User: The target is a response regulatory domain-containing protein from Pseudomonadota.

Target sequence: MIPFACIPAALPPFSLARHADTILVVEDESFVCELAAEALLDEGYRVLTAADAEEAEAILSREHVDLLFTDIDLARNTNGIALARSARRSLPRLPVVYTSGGRDGLSAAEAVNESVFMPKPYRAAQLVAVTNDLLRHRG

Starting nanobody, numbered sequentially along the chain: EVQLVESGGGLVQPGRSLTLSCAASGFTVSDFWMGWYRQAPGKQRELVAAIKGDKASYADSVKGRFTISRDNAKNSIYLQMNSLRPEDTALYYCAARDYHNGRRYWGQGTQVTVSS

Backbone model:
Amino acid sequence: MIPFACIPAALPPFSLARHADTILVVEDESFVCELAAEALLDEGYRVLTAADAEEAEAILSREHVDLLFTDIDLARNTNGIALARSARRSLPRLPVVYTSGGRDGLSAAEAVNESVFMPKPYRAAQLVAVTNDLLRHRG
Amino acid sequence: EVQLVESGGGLVQPGRSLTLSCAASGFTVSDFWMGWYRQAPGKQRELVAAIKGDKASYADSVKGRFTISRDNAKNSIYLQMNSLRPEDTALYYCAARDYHNGRRYWGQGTQVTVSS
Repeated sequence: MIPFACIPAALPPFSLARHADTILVVEDESFVCELAAEALLDEGYRVLTAADAEEAEAILSREHVDLLFTDIDLARNTNGIALARSARRSLPRLPVVYTSGGRDGLSAAEAVNESVFMPKPYRAAQLVAVTNDLLRHRG
Repeated sequence: EVQLVESGGGLVQPGRSLTLSCAASGFTVSDFWMGWYRQAPGKQRELVAAIKGDKASYADSVKGRFTISRDNAKNSIYLQMNSLRPEDTALYYCAARDYHNGRRYWGQGTQVTVSS
């Protein structure tokens, strides 16, 4: 028996009962994608996912997205660097987090301004902390 | 309304096999991300296996022992669990996620207990 709900919680006045911010997770490895999504969902975010840049761009065109979390190397010969640049043309202040298993970071010429790089493997707590920080400081 | 109903849990001896089923209604399983999670007492829930389209993926702890599959005609997914170990003891949940709205749905869970 897992007693995580043993304390009846009237949500505090500042609870996550209000509309949650939306994170777009772009990751072609389904298991990795869903682990990232799970961590963000447990934090109270709304999470949308895409497996490649085409799907991600379709979501960005029809949905409100508050943060882009993208793998640099995506399926179909696309990459998250180009995706982030395209998104920033439409949403100039969109927070961006990049991730990669094959790289330690991005050069200033590669990364959009005021973005974060998170190398793989990363912990759920790191993803949540970076996301919280970026959304707290937007705008 | 989306519903997920798990079945097939039980008590089994180490080294034996068990098949879990998850019958879905309110959506078509081939159109969603589908997964199996498990939660042991005192532990956090962990993703065990997932299927999207024709691609299946697994946690390292179960690779080679567990197989996820989908039967579109029965609108169901399955988890074949072979070579069961005591550490596989957990409540197993079926989960689905809608690509369009991001909502996640859970079944009620089915208990698997692996014990001598």

Advisor: All structures and binding outcomes here are computed predictions rather than measurements.

User: What happens with binder serine 57 to leucine and arginine 97 to proline?

Advisor: Ser57 in CDR2 rests against target Phe31, while Arg97 in CDR3 forms a salt bridge with target Glu34 and a hydrogen bond with target Thr49. Predicted binding is reduced, so the starting design remains the running best. The variant cannot be placed reliably. Proline can supply neither of arginine's polar links, a likely cost, though leucine may contribute.

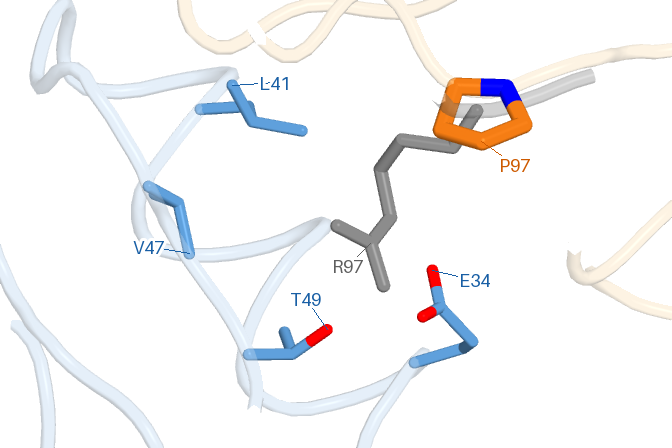
Arginine 97 to proline is overlaid on the earlier pose, with the old side chain gray, the new one orange, and target Glu34, Leu41, Val47 and Thr49 blue. In every panel, a dashed line is a polar contact in that particular model; a bond that most other predictions lack is treated as absent in the text.

User: What about lysine 55 to tyrosine with glycine 102 to methionine?

Advisor: Lys55 in CDR2 has no steady partner, and Gly102 in CDR3 grazes target Leu41, Val47 and Leu48. This design is a poorer predicted binder. Its position on the target is uncertain, so contacts cannot explain the loss.

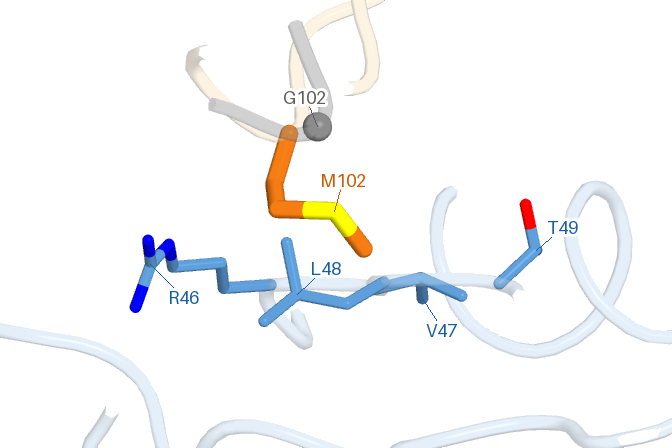
Glycine 102 to methionine is overlaid on the earlier pose beside target Arg46, Val47 and Leu48.

User: And serine 57 to glycine with histidine 100 to arginine?

Advisor: Ser57 lies against target Phe31, and His100 in CDR3 brushes target Leu48, Arg62 and Glu63. Predicted binding is improved, and both edits enter the running best. Gly57 only skims target Ser30 and Phe31, while Arg100 keeps histidine's light contacts. Elsewhere, binder Trp33 meets target Ser30, binder Ala50 meets target Phe31, and binder Lys52 gains a salt bridge to target Glu55, although binder Tyr37 loses its hydrogen bond to target Glu38. Removing the serine side chain may let CDR2 settle closer, but neither edit can be credited alone.

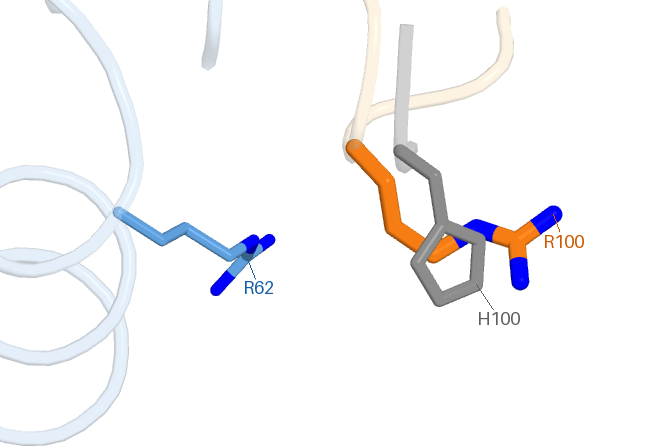
Histidine 100 to arginine is shown beside target Arg62.

User: What does arginine 97 to valine do?

Advisor: Arg97 pairs with target Glu34 and both presses against and hydrogen-bonds to target Thr49. Predicted binding is greatly reduced. No dependable pose emerges, probably because a short, nonpolar valine can neither balance the glutamate's charge nor replace the hydrogen bond.

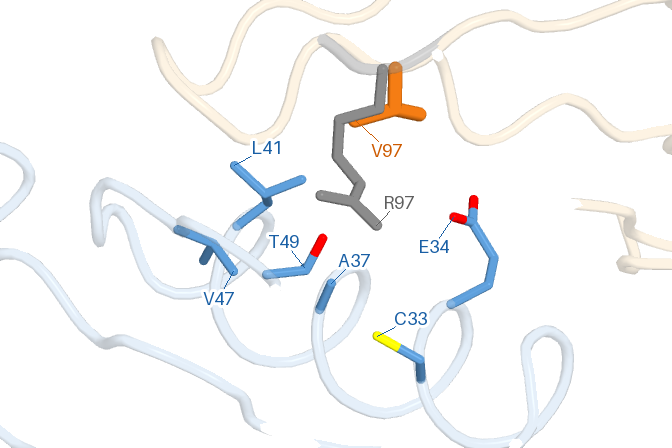
Arginine 97 to valine appears with target Glu34, Ala37 and Thr49.

User: How about glycine 57 to valine with arginine 100 to histidine?

Advisor: Gly57 skims target Ser30 and Phe31, and Arg100 brushes target Leu48, Arg62 and Glu63. The result is a much poorer predicted binder, with no settled placement. Histidine merely restores the starting residue, so suspicion falls on branched valine crowding target Phe31, though the effects are not separated.

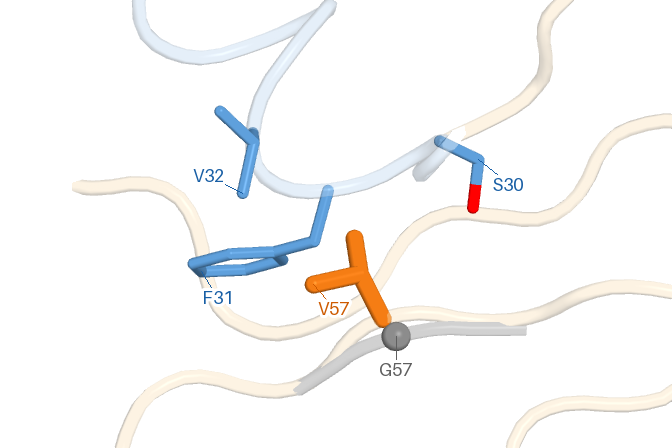
Glycine 57 to valine is overlaid on the earlier pose near target Ser30, Phe31 and Val32.

User: What comes of glycine 102 to tyrosine?

Advisor: Gly102 sits at the edge of target Leu41, Val47 and Leu48. Predicted binding is reduced. Yet Tyr102 lies against target Arg46 and Leu48, and binder Tyr37 and Arg104 gain polar links to target Glu38. These gains do not explain the result; perhaps the loop needs glycine's backbone freedom.

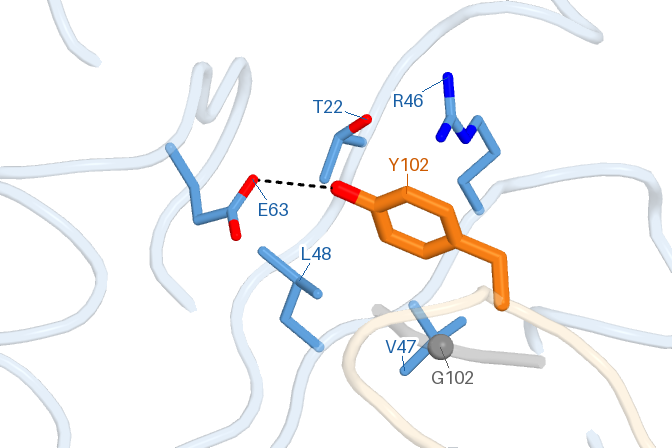
Glycine 102 to tyrosine is drawn with target Arg46, Val47 and Leu48.

User: And arginine 104 to tyrosine?

Advisor: Arg104 in CDR3 leans on target Leu41 and forms a salt bridge with target Asp42. This design is a far poorer predicted binder, and its pose is unresolved. Tyrosine offers a packing surface but no positive charge, which this acidic stretch probably favors.

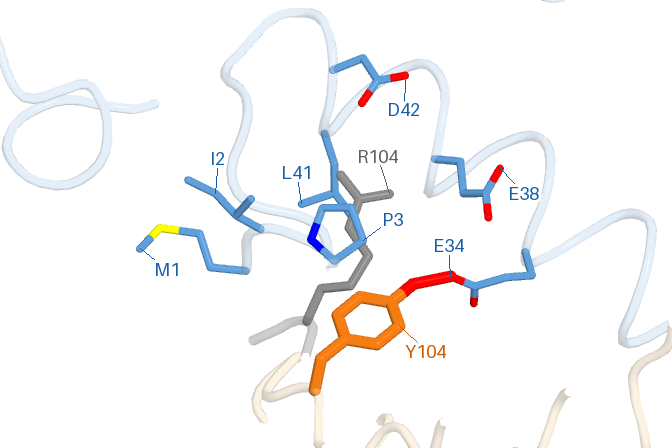
Arginine 104 to tyrosine appears near target Glu38, Leu41 and Asp42.

User: What about arginine 97 to tyrosine with arginine 104 to glutamine?

Advisor: These arginines pair with target Glu34 and Asp42, respectively. Predicted binding is sharply reduced, leaving no trustworthy contacts. Both replacements can form hydrogen bonds but are neutral, suggesting that polarity is no substitute for charge here.

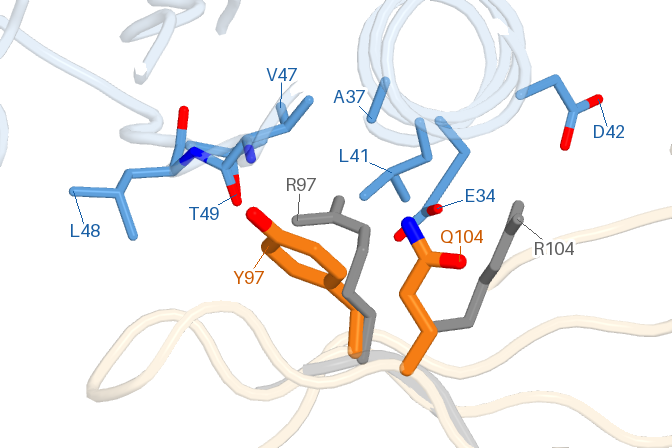
Arginine 97 to tyrosine and arginine 104 to glutamine are overlaid on the earlier pose near target Glu34, Asp42 and Thr49.

User: How does glycine 57 to alanine with tyrosine 99 to alanine fare?

Advisor: Gly57 grazes target Ser30 and Phe31, while Tyr99 in CDR3 lightly meets target Leu48, Thr49 and Ile59. The design is a much poorer predicted binder and has no clear docking position. An added methyl at 57 could crowd the target, or losing the ring at 99 could leave CDR3 unsupported.

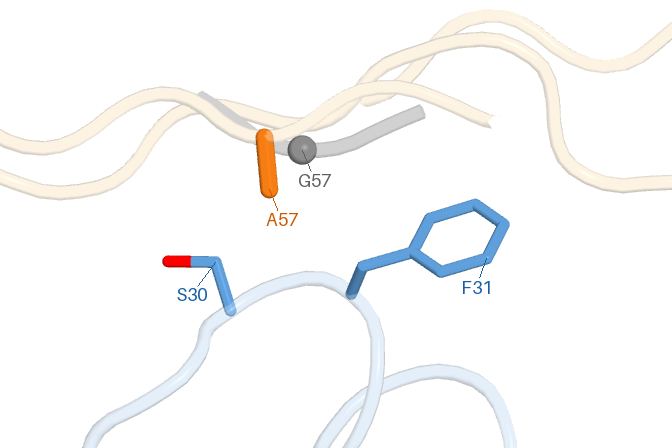
Glycine 57 to alanine is shown beside target Ser30 and Phe31.

User: What happens with tryptophan 33 to methionine?

Advisor: Trp33 in CDR1 covers target Ser30, Cys33, Glu34 and Thr49, hydrogen-bonding to the last. Predicted binding is improved, and Met33 joins the running best. It keeps the first three partners and gives up the threonine. Binder Tyr37 regains its hydrogen bond to target Glu38, while binder Ala50 loses its packing with target Phe31. A slimmer, flexible side chain may fit this helix more easily than a rigid indole.

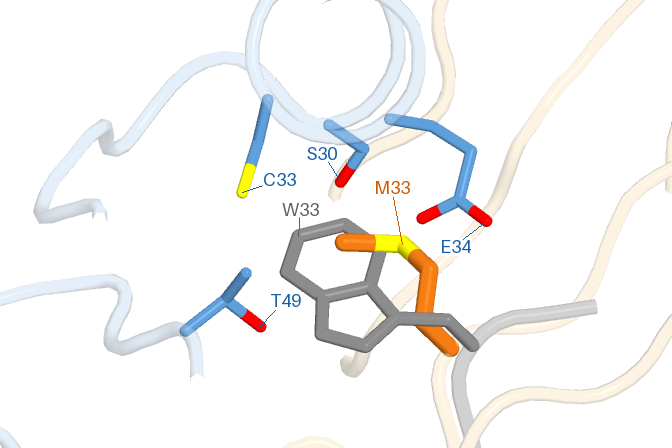
Tryptophan 33 to methionine appears with target Ser30, Cys33, Glu34 and Thr49.

User: And alanine 59 to tryptophan?

Advisor: Ala59 in CDR2 sits against target Phe31. Predicted binding is greatly reduced. Trp59 still meets that ring, but binder Arg97 loses its packing against target Thr49. The extra bulk may shift the binder enough to disturb CDR3.

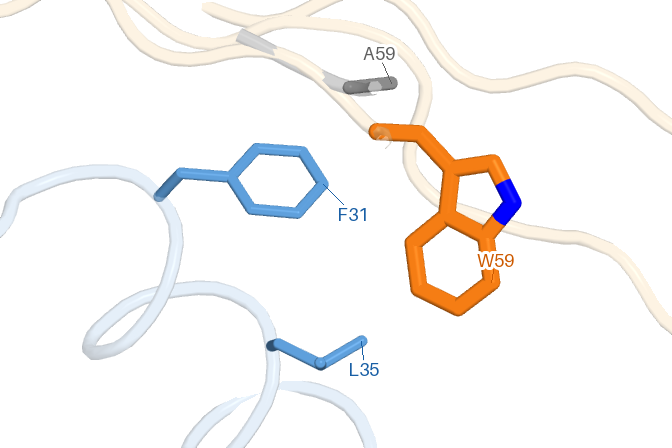
Alanine 59 to tryptophan is drawn beside target Phe31 and Leu35.

User: What about tyrosine 58 to phenylalanine with arginine 100 to tyrosine?

Advisor: Tyr58 in CDR2 grazes target Phe31, and Arg100 skirts target Arg46, Leu48, Arg62 and Glu63. This is a far poorer predicted binder, without a reliable pose. Losing positive charge against an acidic surface might matter, but such faint contacts offer little explanation.

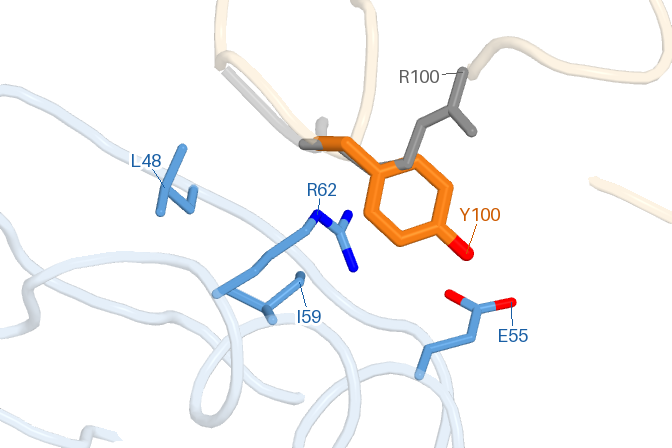
Arginine 100 to tyrosine appears with target Leu48, Glu55, Ile59 and Arg62.

User: How about methionine 33 to isoleucine with glycine 57 to tyrosine?

Advisor: Met33 rests on target Ser30, Cys33 and Glu34, and Gly57 just reaches target Phe31. Predicted binding is strongly reduced, and the arrangement of the complex is uncertain. A large ring at 57 plausibly lacks room, although isoleucine's share is unknown.

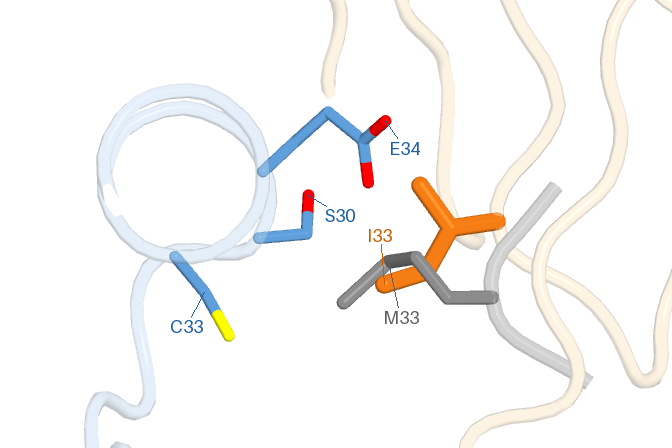
Methionine 33 to isoleucine is shown with target Ser30, Cys33 and Glu34.

User: What does isoleucine 51 to threonine do?

Advisor: Ile51 in CDR2 makes glancing contact with target Ser30. Predicted binding is essentially unchanged, so the running best keeps isoleucine. Thr51 is equally peripheral, which may explain the tolerance, although hydrogen bonds disappear between binder Tyr37 and target Glu38 and between the binder's Lys55 backbone and target Ser30.

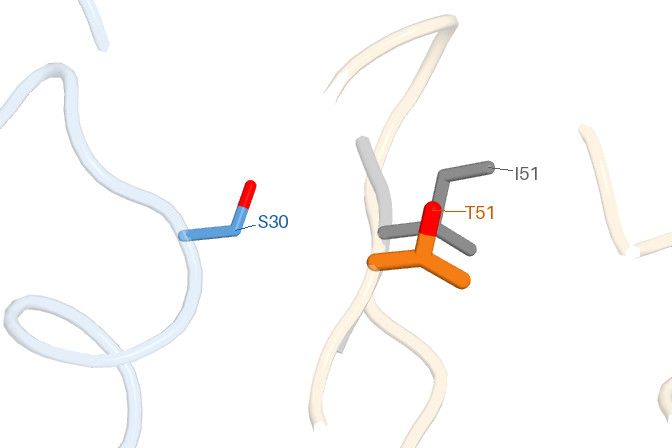
Isoleucine 51 to threonine is drawn near target Ser30.

User: And glycine 57 to leucine with arginine 104 to alanine?

Advisor: Gly57 skims target Phe31, while Arg104 lies along target Leu41 and pairs with target Asp42. The design is a much poorer predicted binder that cannot be positioned with confidence. Crowding at 57 and the missing charge at 104 are both plausible causes.

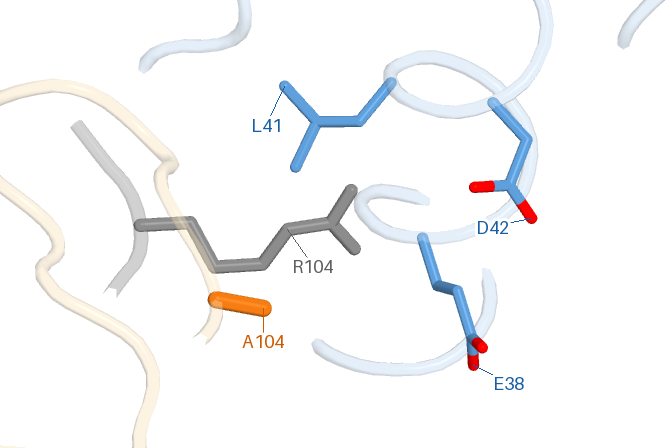
Arginine 104 to alanine appears beside target Glu38, Leu41 and Asp42.

User: What comes of tyrosine 99 to serine with glycine 102 to methionine?

Advisor: Tyr99 now rests against target Thr49, and their backbones share a hydrogen bond. Gly102 brushes target Leu41, Val47 and Leu48. Predicted binding is reduced. Ser99 only grazes target Val47 and Thr49, Met102 lies against target Leu41 and Arg46, and binder Arg97 loses its packing with target Thr49. The looser hold around that threonine may outweigh methionine's new contacts.

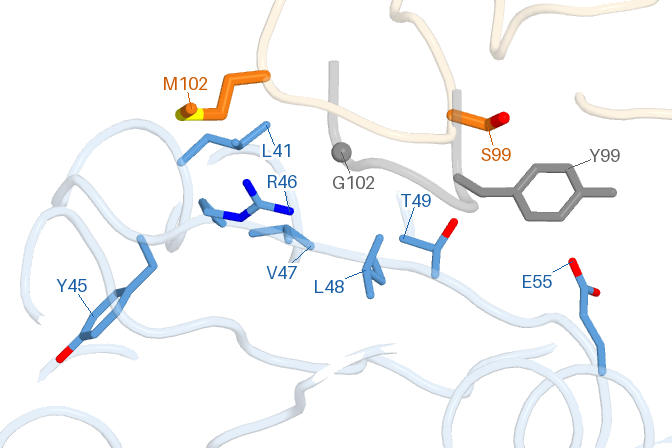
Tyrosine 99 to serine and glycine 102 to methionine are shown with target Leu41, Arg46, Val47 and Thr49.

User: How does methionine 33 to threonine with tyrosine 58 to valine fare?

Advisor: Met33 contacts target Ser30, Cys33 and Glu34, and Tyr58 lightly meets target Phe31. This design is a better predicted binder and becomes the running best. Thr33 retains only target Glu34, and Val58 stays marginal. Binder Ala50, however, now nestles against target Phe31 and Glu34, and its backbone hydrogen-bonds to target Ser30. Smaller side chains may allow a closer approach, with either edit or both responsible.

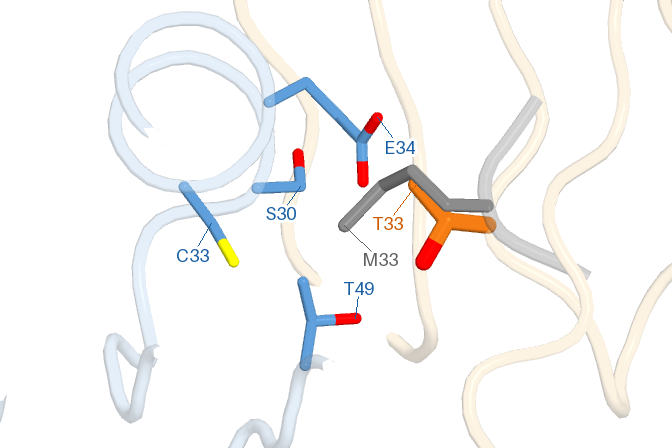
Methionine 33 to threonine appears with target Ser30, Cys33, Glu34 and Thr49.

User: What about lysine 55 to asparagine with alanine 56 to proline?

Advisor: Lys55 now has a salt bridge to target Asp28 and a backbone hydrogen bond to target Ser30, which binder Ala56 grazes. Predicted binding is improved, and both edits are kept. Asn55 gives up the salt bridge but retains the backbone bond and adds hydrogen bonds to both the backbone and side chain of target Ser30. Pro56 has no steady partner. The backbone of binder Lys52 also bonds to that serine, while that of binder Ala50 lets go. Asparagine's short amide may suit this polar spot, and proline may stiffen the loop, but their contributions are not separated.

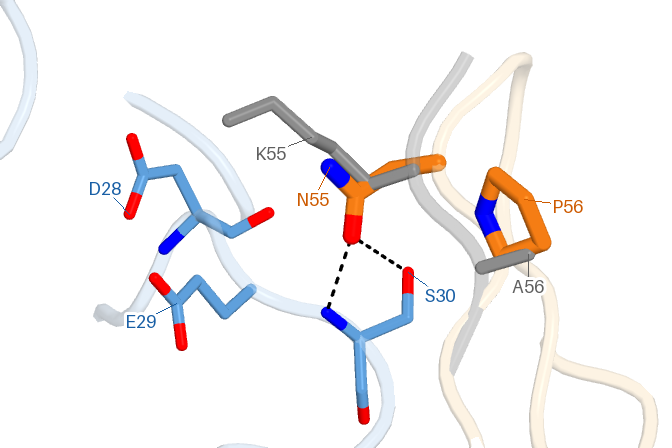
Lysine 55 to asparagine and alanine 56 to proline are drawn beside target Asp28, Glu29 and Ser30.

User: Which design is best overall?

Advisor: The last one, a far better predicted binder than the start, with a confidently modelled interface. It carries Thr33, Asn55, Pro56, Gly57, Val58 and Arg100.

Its sequence: EVQLVESGGGLVQPGRSLTLSCAASGFTVSDFTMGWYRQAPGKQRELVAAIKGDNPGVADSVKGRFTISRDNAKNSIYLQMNSLRPEDTALYYCAARDYRNGRRYWGQGTQVTVSS

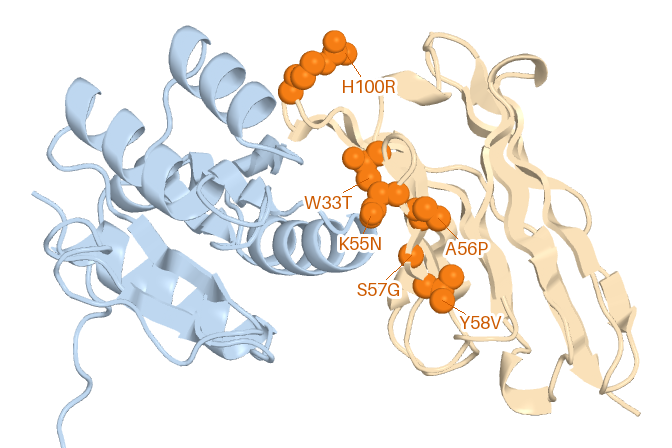
The final complex shows the target in pale blue and the binder in pale orange, with side chains that differ from the start as orange spheres.

User: What does this target want from a binder?

Advisor: The predictions favor positive charge facing the target's acidic helix. Binder Arg97 links target Glu34 and Thr49, and binder Arg104 pairs with target Glu38 in the final design and Asp42 in earlier ones. Binder Tyr99 adds packing and a backbone hydrogen bond at target Thr49.

Around target Ser30, Phe31 and Glu34, they favor compact binder residues: alanine at 50 and 59, glycine at 57, and something smaller than tryptophan at 33. Binder Asn55 supplies hydrogen bonds to target Ser30, and binder Lys52 pairs with target Glu55. From the framework, Leu47 covers target Phe31 and Leu35, and Tyr37 rests on target Glu38.

The predictions argue against neutral residues at binder positions 97 and 104 and bulk at 59 or 102. Enlarging 57 or shrinking 99 also looks unfavorable, though that evidence comes only from paired edits. Overall, they favor close fit and matched charges over added side-chain surface.